# Side-chain swaps in a minibinder against a Sphingomonas DUF2384 protein

The starting design was a 68-residue, three-helix minibinder that lay with its second helix across a largely helical surface of a DUF2384 domain-containing protein from Sphingomonas. All structures and binding effects described here were computed, not measured.

Target sequence: MIDQYHRSEVICLVNRLAELAERVGFKSWEVETLISVRHGVWPLSASRCEMWWPTEVQAQRIRALVEVCAGAVAMMGHDAAKWLRRRNVGLGQSPIGFLLSRANGLAEMHDLLLREAGQC

Starting binder sequence: MSEIARNAQRLIREARRALREGIPIREEEIKKIKLMVGFLRLYIANADPEEKRRLRRFRRELKRILRQ

The two are predicted to dock like this:
């Protein structure tokens, strides 16, 4: 069971994700798909956030997506939007395509980014 | 120089300063360096030759810092 402090952390991340996803250029349906929420609910309103208790899967996906988005903005600034949509040679498709075409695309991208740090 | 290159260079400078001063690099800064290494790998694949050389150099230095 998620305690009140854990839930509060996730809600703060939801607010941050709304800002970051817009900067990176995600469409609402793309975010909904990646964080596993129903069609038409993203971005979450304040009243909906008050009533919402995320699942562990939703919480995990929100944390991962915030990290990917925050990293993209921090590293590339306004170029993050171009990065998201352009074919990437290393991925064999666009980052958004990689994220959406695979059942665990978000987790795979997050792991790929962090795993490279251990190389060499 | 691209924005990612400037940001990578800044991370390197800040990490080197912390190490010279004997201050452990904060955990959140370590995560930023790890993410930069990952993003550099993806970004380098599409970069032109001059930028590839610069970004490869920065990536190597960041990886060296992580081994500290």
């Amino acid at each position: 069971m998620i305690d009140q402090y854990h839930r509060s952390e996730v809600i703060c991340l939801v607010n941050r994700l709304a800002e970051l996803a817009e900067r990176v250029g995600f469409k609402s349906w793309e975010v909904e798909t990646l964080i596993s929420v129903r069609h038409g609910v993203w971005p979450l309103s304040a009243s909906r956030c008050e009533m919402w208790w995320p699942t562990e899967v939703q919480a995990q996906r929100i944390r991962a997506l915030v990290e990917v988005c925050a990293g993209a903005v921090a590293m590339m600034g306004h170029d993050a939007a171009k990065w998201l949509r352009r074919r990437n040679v290393g991925l064999g498709q666009s980052p958004i395509g990689f994220l959406l075409s695979r059942a665990n695309g978000l987790a795979e991208m997050h792991d790929l980014l962090l795993r490279e740090a251990g190389q060499c | 120089m691209s924005e990612i290159a400037r940001n990578a260079q800044r991370l390197i400078r800040e990490a080197r300063r912390a190490l010279r001063e004997g201050i452990p690099i904060r955990e959140e800064e370590i995560k930023k360096i790890k993410l930069m290494v990952g993003f550099l790998r993806l970004y380098i694949a599409n970069a032109d030759p001059e930028e590839k050389r610069r970004l490869r150099r920065f990536r190597r230095e960041l990886k060296r810092i992580l081994r500290q």

On binder helix 2, Phe39 nestled among target Gly71, Ala72, Met75, Met76, Trp83 and Leu113, while Leu42 and Asn46 met the target loop around Asn88. Binder Lys31 and Arg41 formed salt bridges with target Glu67 and Glu116, respectively. Helix 1 lay by target Ala74 to Met76, and helix 3 reached target Ala117 to Cys120. Each variant was made from, and compared with, the best design so far, called the parent.

## F39A + N46D + L66H

This variant was predicted to be strongly deleterious. No reliable pose emerged, so explanations rest on the old contacts. Alanine would leave the Phe39 pocket mostly empty, aspartate would put negative charge by the target backbone at Arg87 and Val89, and histidine would replace a nonpolar contact with target Ala117.

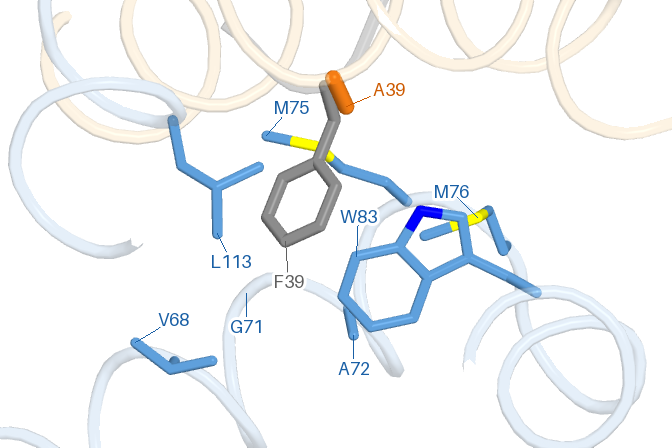
F39A near target Met75, Trp83 and Leu113, with the old side chain gray, the new one orange and target residues blue. Throughout, dashed lines are the polar contacts of just the one model drawn; the description keeps to bonds found in a majority of the models.

## F39M + K63I

The predicted effect was strongly negative, and the binder could not be placed with confidence. Methionine is hydrophobic but lacks the broad, rigid face of Phe39. On helix 3, Lys63 had hydrogen-bonded to the backbone of target Gln119, which an isoleucine side chain cannot do.

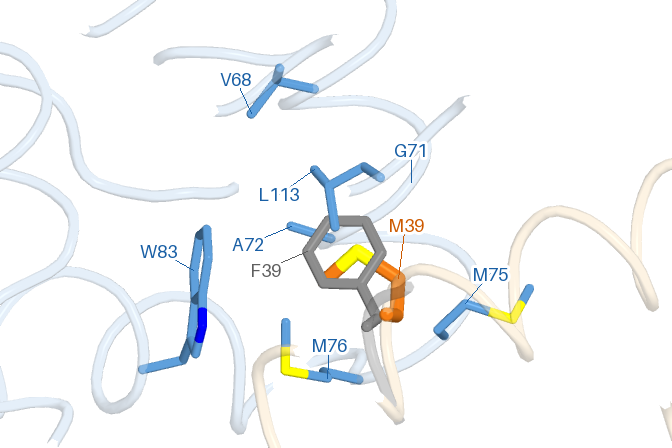
F39M near target Met76, Trp83 and Leu113.

## K34L + N46H + L66I

Together these swaps were predicted to be highly deleterious. The pose was too uncertain to read. Binder Lys34 and Leu66 had both rested on target Ala117, and a histidine ring may not reproduce the hydrogen-bond geometry of Asn46.

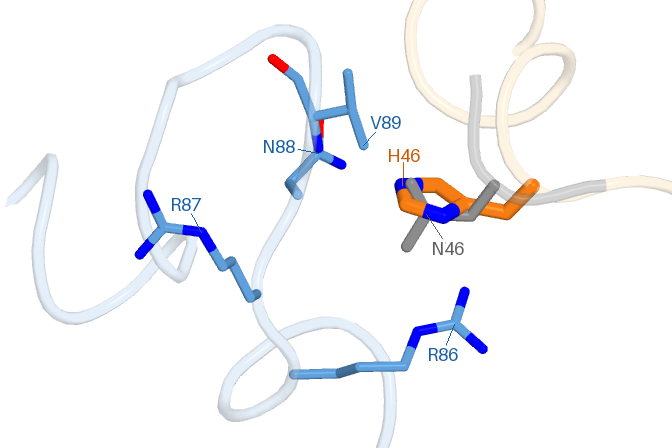
N46H beside target Arg87, Asn88 and Val89.

## R41E + A45E + N46D + R67A

A large negative effect was predicted, with no dependable pose. Glutamate at binder position 41 would turn attraction to target Glu116 into repulsion. The acids at 45 and 46 would face nonpolar target Val89 and the loop backbone, while binder Arg67 had only grazed target Cys120.

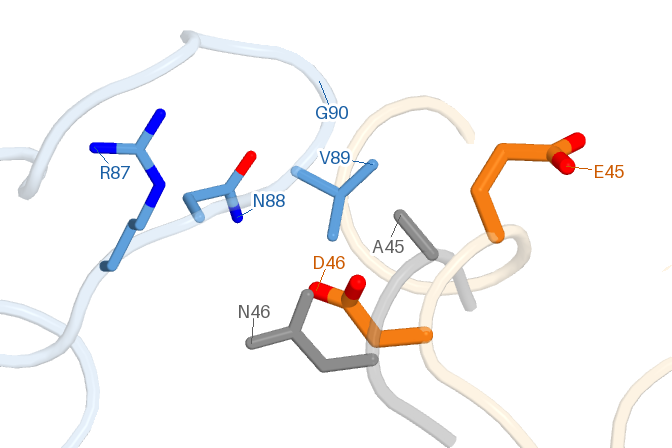
N46D and A45E beside target Arg87 to Gly90.

## F39L + R67E

The pair was predicted to be deleterious. Binder Leu39 still touched target Gly71, Met75, Trp83 and Leu113 but no longer Ala72 or Met76, suggesting an underfilled pocket. Binder Glu3 also left target Met76, and the new glutamate at 67 made no lasting contact.

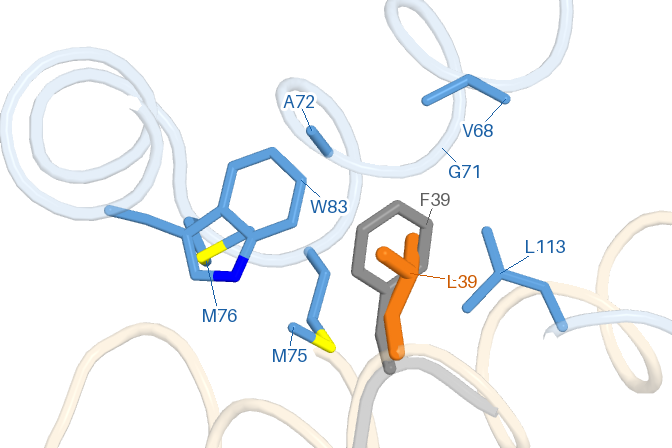
F39L among target Ala72, Met76, Trp83 and Leu113.

## K31R + F39Y + A45F + R54E

This variant was predicted to be beneficial and became the parent. Binder Tyr39 kept the aromatic packing and added a hydrogen bond to the backbone of target Val68. Phe45 extended the binder's cover from target Val89 to Gly90. Binder Arg31 preserved the salt bridge to target Glu67, and position 54 stayed off the interface. The added bond and packing may both have helped, but neither was isolated.

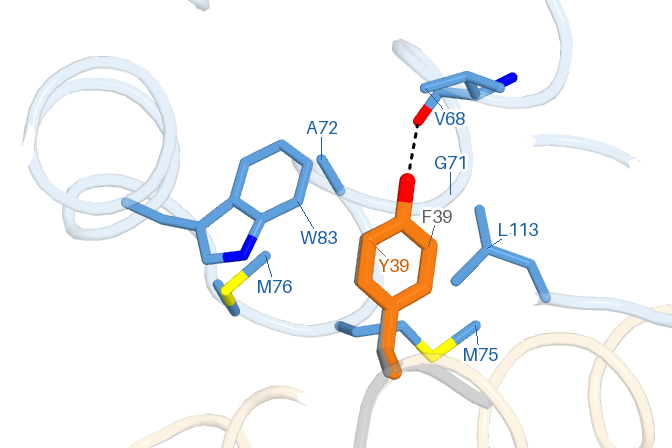
F39Y among target Val68, Met75, Trp83 and Leu113.

## N46F + R59K

The predicted effect was sharply negative. Binder Phe46 traded hydrogen bonds with target Arg87 and Val89 for packing around Trp83, Pro95, Phe98 and Met109, and the pose shifted. Binder positions 31 and 59 lost their salt bridges, and Asn7 its bond to target Ala74. New hydrophobic contacts apparently did not repay the disruption.

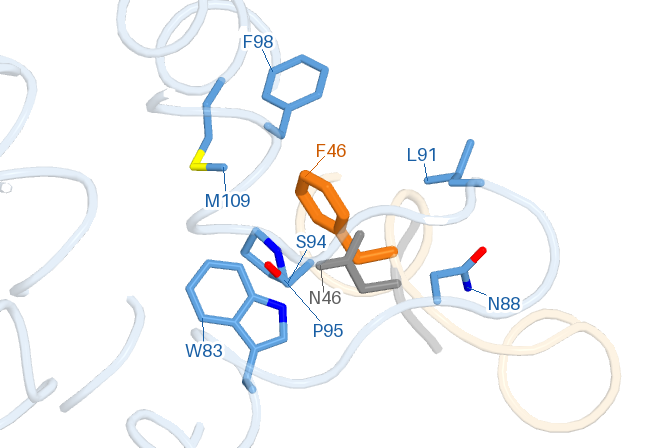
N46F near target Trp83, Pro95 and Phe98, with the old binder laid onto the new pose.

## N7R + R41Q

These swaps were predicted to be deleterious. On helix 1, Arg7 bonded to the backbone of target Val73 and Ala74 instead of Ala74 and Met75. Binder Gln41 still touched target Glu116 but had no charge to pair with it, and binder Lys63 lost its bridge there too. Weaker electrostatic attraction is a plausible cause.

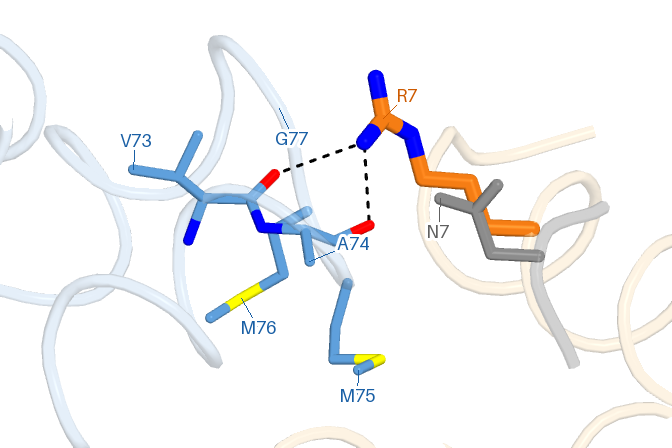
N7R beside target Val73, Ala74 and Met75.

## E3R + L35I + Y39M + L66E

The combination was predicted to be strongly deleterious. Binder Met39 lost the bond to target Val68 and the packing on Met76, and binder Glu66 no longer rested on target Ala117. These losses probably outweighed the new contacts of binder Arg3 with the target Met76 backbone and of Ile35 with target Leu113.

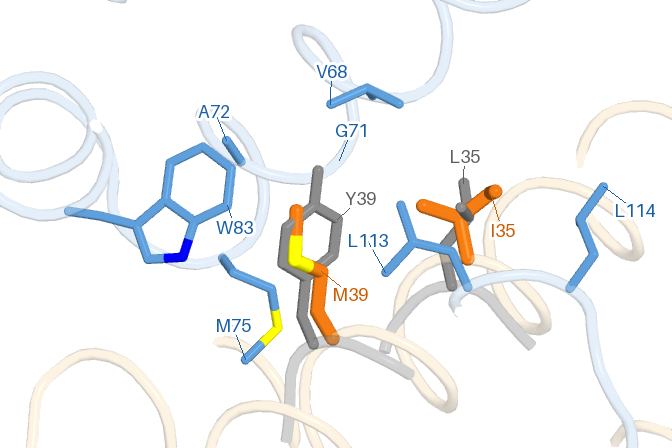
Y39M and L35I near target Val68, Trp83, Leu113 and Leu114.

## L35M + R41E + F45W + R67Y

Here the predicted effect was negative. Binder Glu41 disengaged from target Glu116, as like charges would, and the bridges from binder Arg59 and Lys63 also vanished. Binder Met35 kept target Leu114 but not Glu67, Trp45 covered the same residues as Phe45, and Tyr67 made no stable contact. The charge reversal is the likeliest cause.

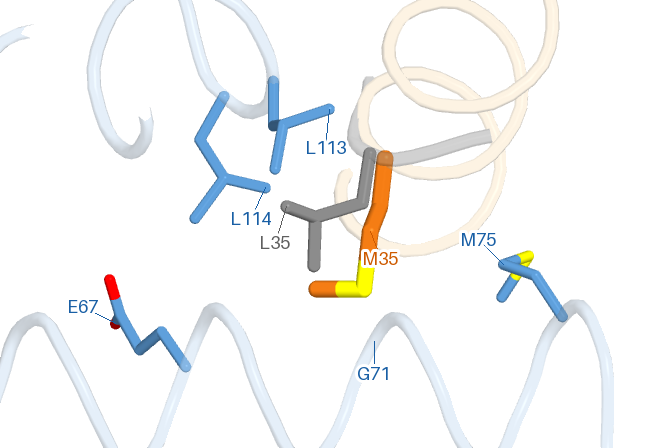
L35M near target Glu67 and Leu114.

## E3N + N7G + R41F

This variant was predicted to be severely deleterious. Glycine at binder position 7 removed the bonds to the target Ala74 and Met75 backbone and may have loosened helix 1. Binder Phe41 packed on target Leu112 and Glu116 but could form no salt bridge. A hydrogen bond from binder Asn3 to target Asp79 evidently did not compensate.

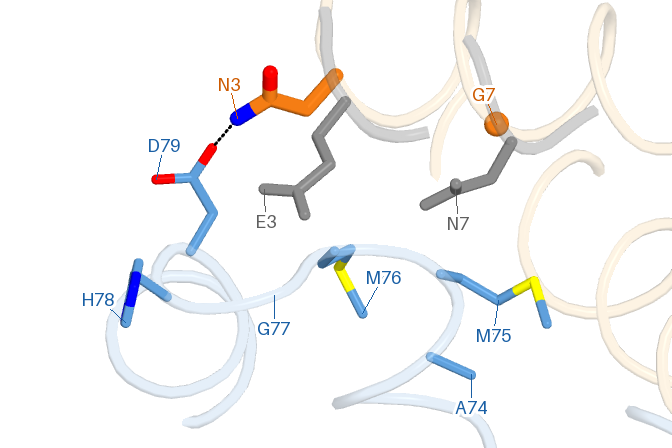
E3N and N7G beside target Ala74, Met75 and Asp79.

## E3K + K32Y + L42R + L66F

The predicted effect was strongly negative, and no trustworthy pose was found. Binder Leu42 had packed against target Leu91 and Leu112, a nonpolar setting ill suited to arginine. The swaps at binder positions 3, 32 and 66, near target Met76, Met75 and Ala117, may also have contributed.

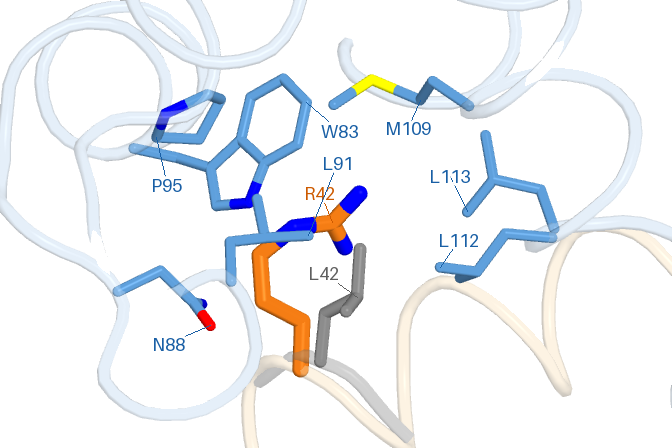
L42R near target Leu91 and Leu112, with the variant laid onto the earlier design's pose.

## L35V + F45W

The pair was predicted to be beneficial and was carried forward. Binder Val35 kept target Leu114 and exchanged Glu67 for Met75, while Trp45 laid a larger ring over target Val89 and Gly90. Binder Arg41 gained a bond to the target Leu112 backbone, and Leu42 reached target Leu113. Binder Arg31, Arg59 and Lys63 lost their salt bridges, which therefore seemed dispensable.

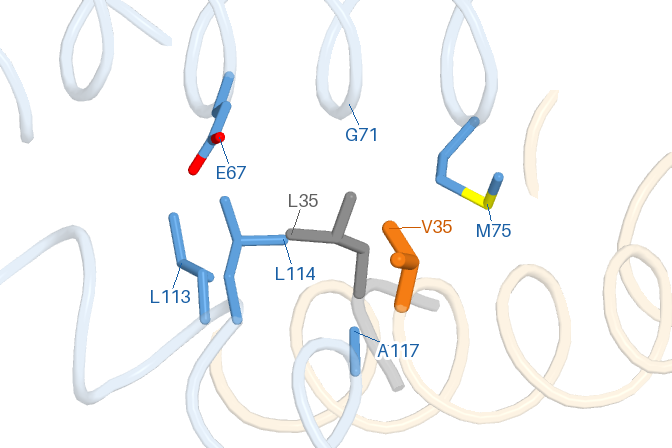
L35V near target Glu67, Met75 and Leu114.

## E3M + N7G + R31K + L42M

A large negative effect was predicted. Binder Gly7 again lacked the backbone bonds of asparagine, Met3 lost a bond to target His78, and Lys31 left target Ala117. Binder Met42 reached further, to target Trp83 and Met109, but touching more residues did not rescue the variant.

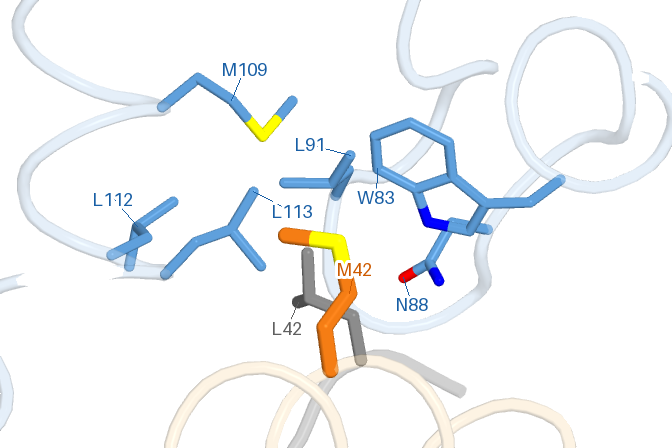
L42M among target Trp83, Leu91, Met109 and Leu113.

## E3D + I4L + K34R + Y39F

Although chemically conservative, these swaps were predicted to be strongly deleterious. Binder Phe39 kept its packing but lost the hydrogen bonds to target Val68 and Ala72. Binder Asp3 lost target Gly77, Arg34 lost target Glu116, and Leu4 packed as isoleucine had. These modest changes do not readily explain so large an effect.

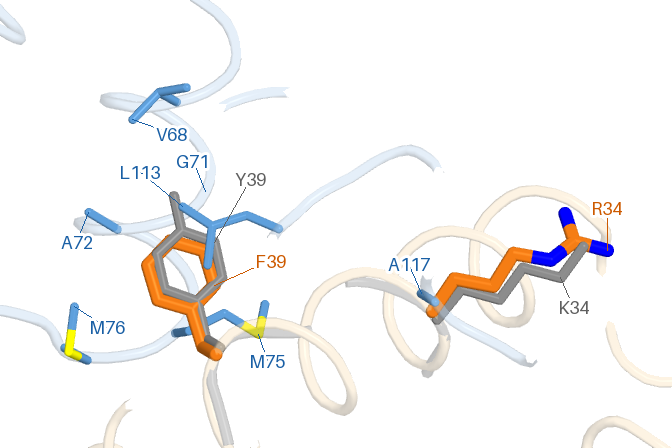
Y39F and K34R near target Val68, Ala72 and Ala117.

## E3Q + E27D

This variant was predicted to be neutral, and the parent was retained. Binder Gln3 shed an unfavorable like charge near target Asp79 but also lost contact with Gly77 and His78, changes that may have cancelled. Binder position 27 stayed clear of the target.

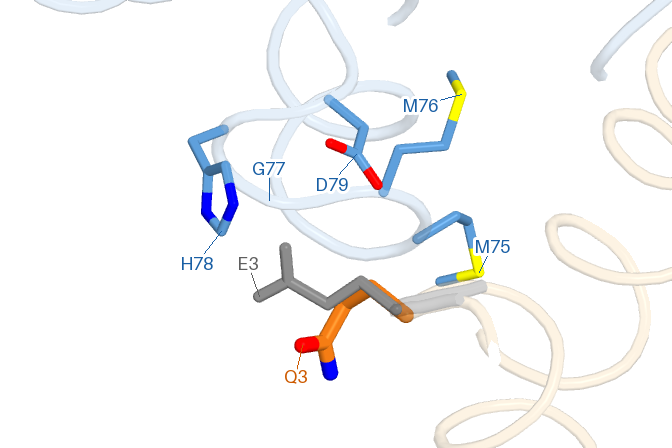
E3Q beside target Met76, His78 and Asp79.

## V35L + M36A + Y39F

The predicted effect was positive, making this variant the parent. Binder Phe39 gave up tyrosine's hydrogen bonds and its contact with target Met75, but packed on Val68. Binder Leu35 kept target Leu114, Ala36 still touched target Met75, and Arg31 regained its bridge to target Glu67. Since Leu35 and Phe39 restored starting residues, the novelty was Ala36, whose small size may have let the helix settle better, though it was not tested alone.

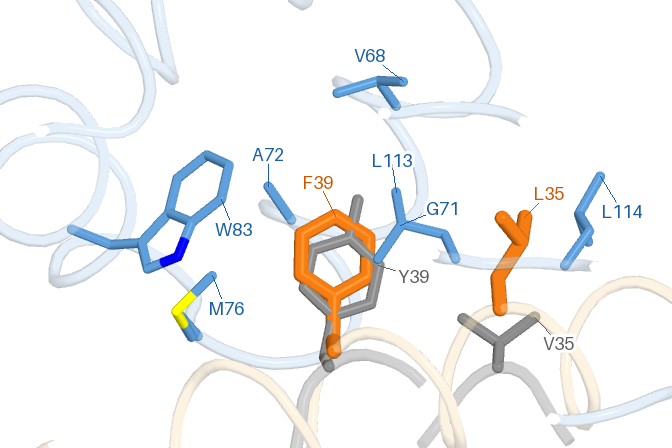
Y39F and V35L near target Val68, Trp83, Leu113 and Leu114.

## L35E + N46V

These swaps were predicted to be strongly deleterious, leaving no credible pose. Glutamate at binder position 35 would press a charge against target Leu114, and valine at 46 has no side-chain group to hydrogen-bond with the target loop.

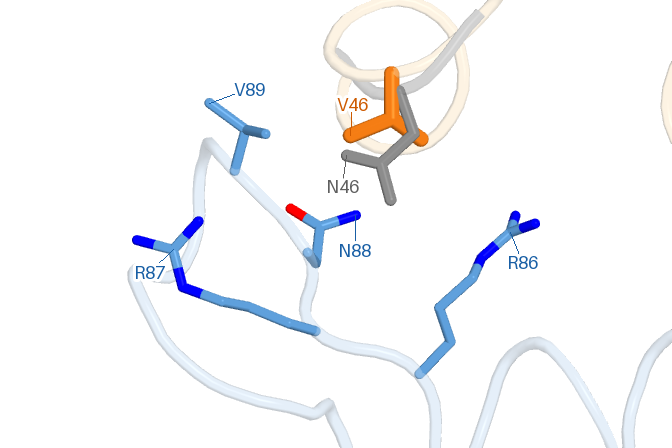
N46V beside target Arg87 and Val89, with the variant laid onto the earlier design's pose.

## What this target favors

The best design was the V35L + M36A + Y39F variant, which differed from the start by K31R + M36A + A45W + R54E. It was predicted to be far better than the start, with a confidently modelled interface.

Final binder sequence: MSEIARNAQRLIREARRALREGIPIREEEIRKIKLAVGFLRLYIWNADPEEKRELRRFRRELKRILRQ

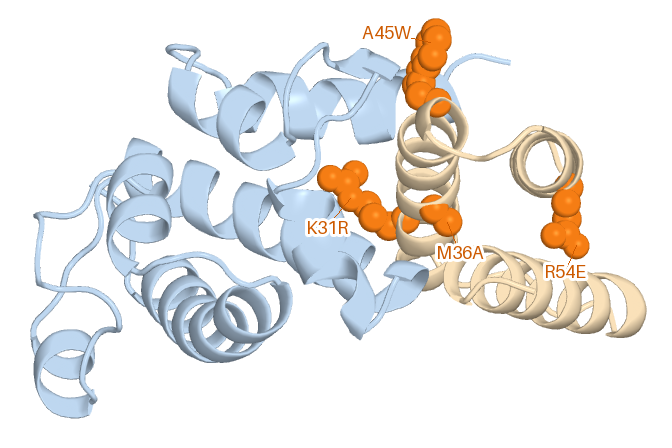
The final complex, with the target pale blue, the binder pale orange and side chains that differ from the start as orange spheres.

Because swaps were always combined, the preferences at single positions are inferences. The predictions favor an aromatic ring at binder position 39, either phenylalanine or tyrosine, to fill the pocket by target Trp83 and Leu113. Around it, they favor leucine at 42 against target Leu91, leucine or valine at 35 against Leu114, a large aromatic at 45 over Val89 and Gly90, and leucine at 66 against Ala117. Alanine suffices at 36.

Among polar binder residues, the predictions favor Asn7 and Asn46, which hydrogen-bond to the target backbone, and Arg41, which pairs with target Glu116. Every variant that replaced one of these fared worse. They also argue against nonaromatic residues at 39, charges at the nonpolar positions 35, 42 and 66, and hydrophobic bulk gained at the expense of those polar contacts.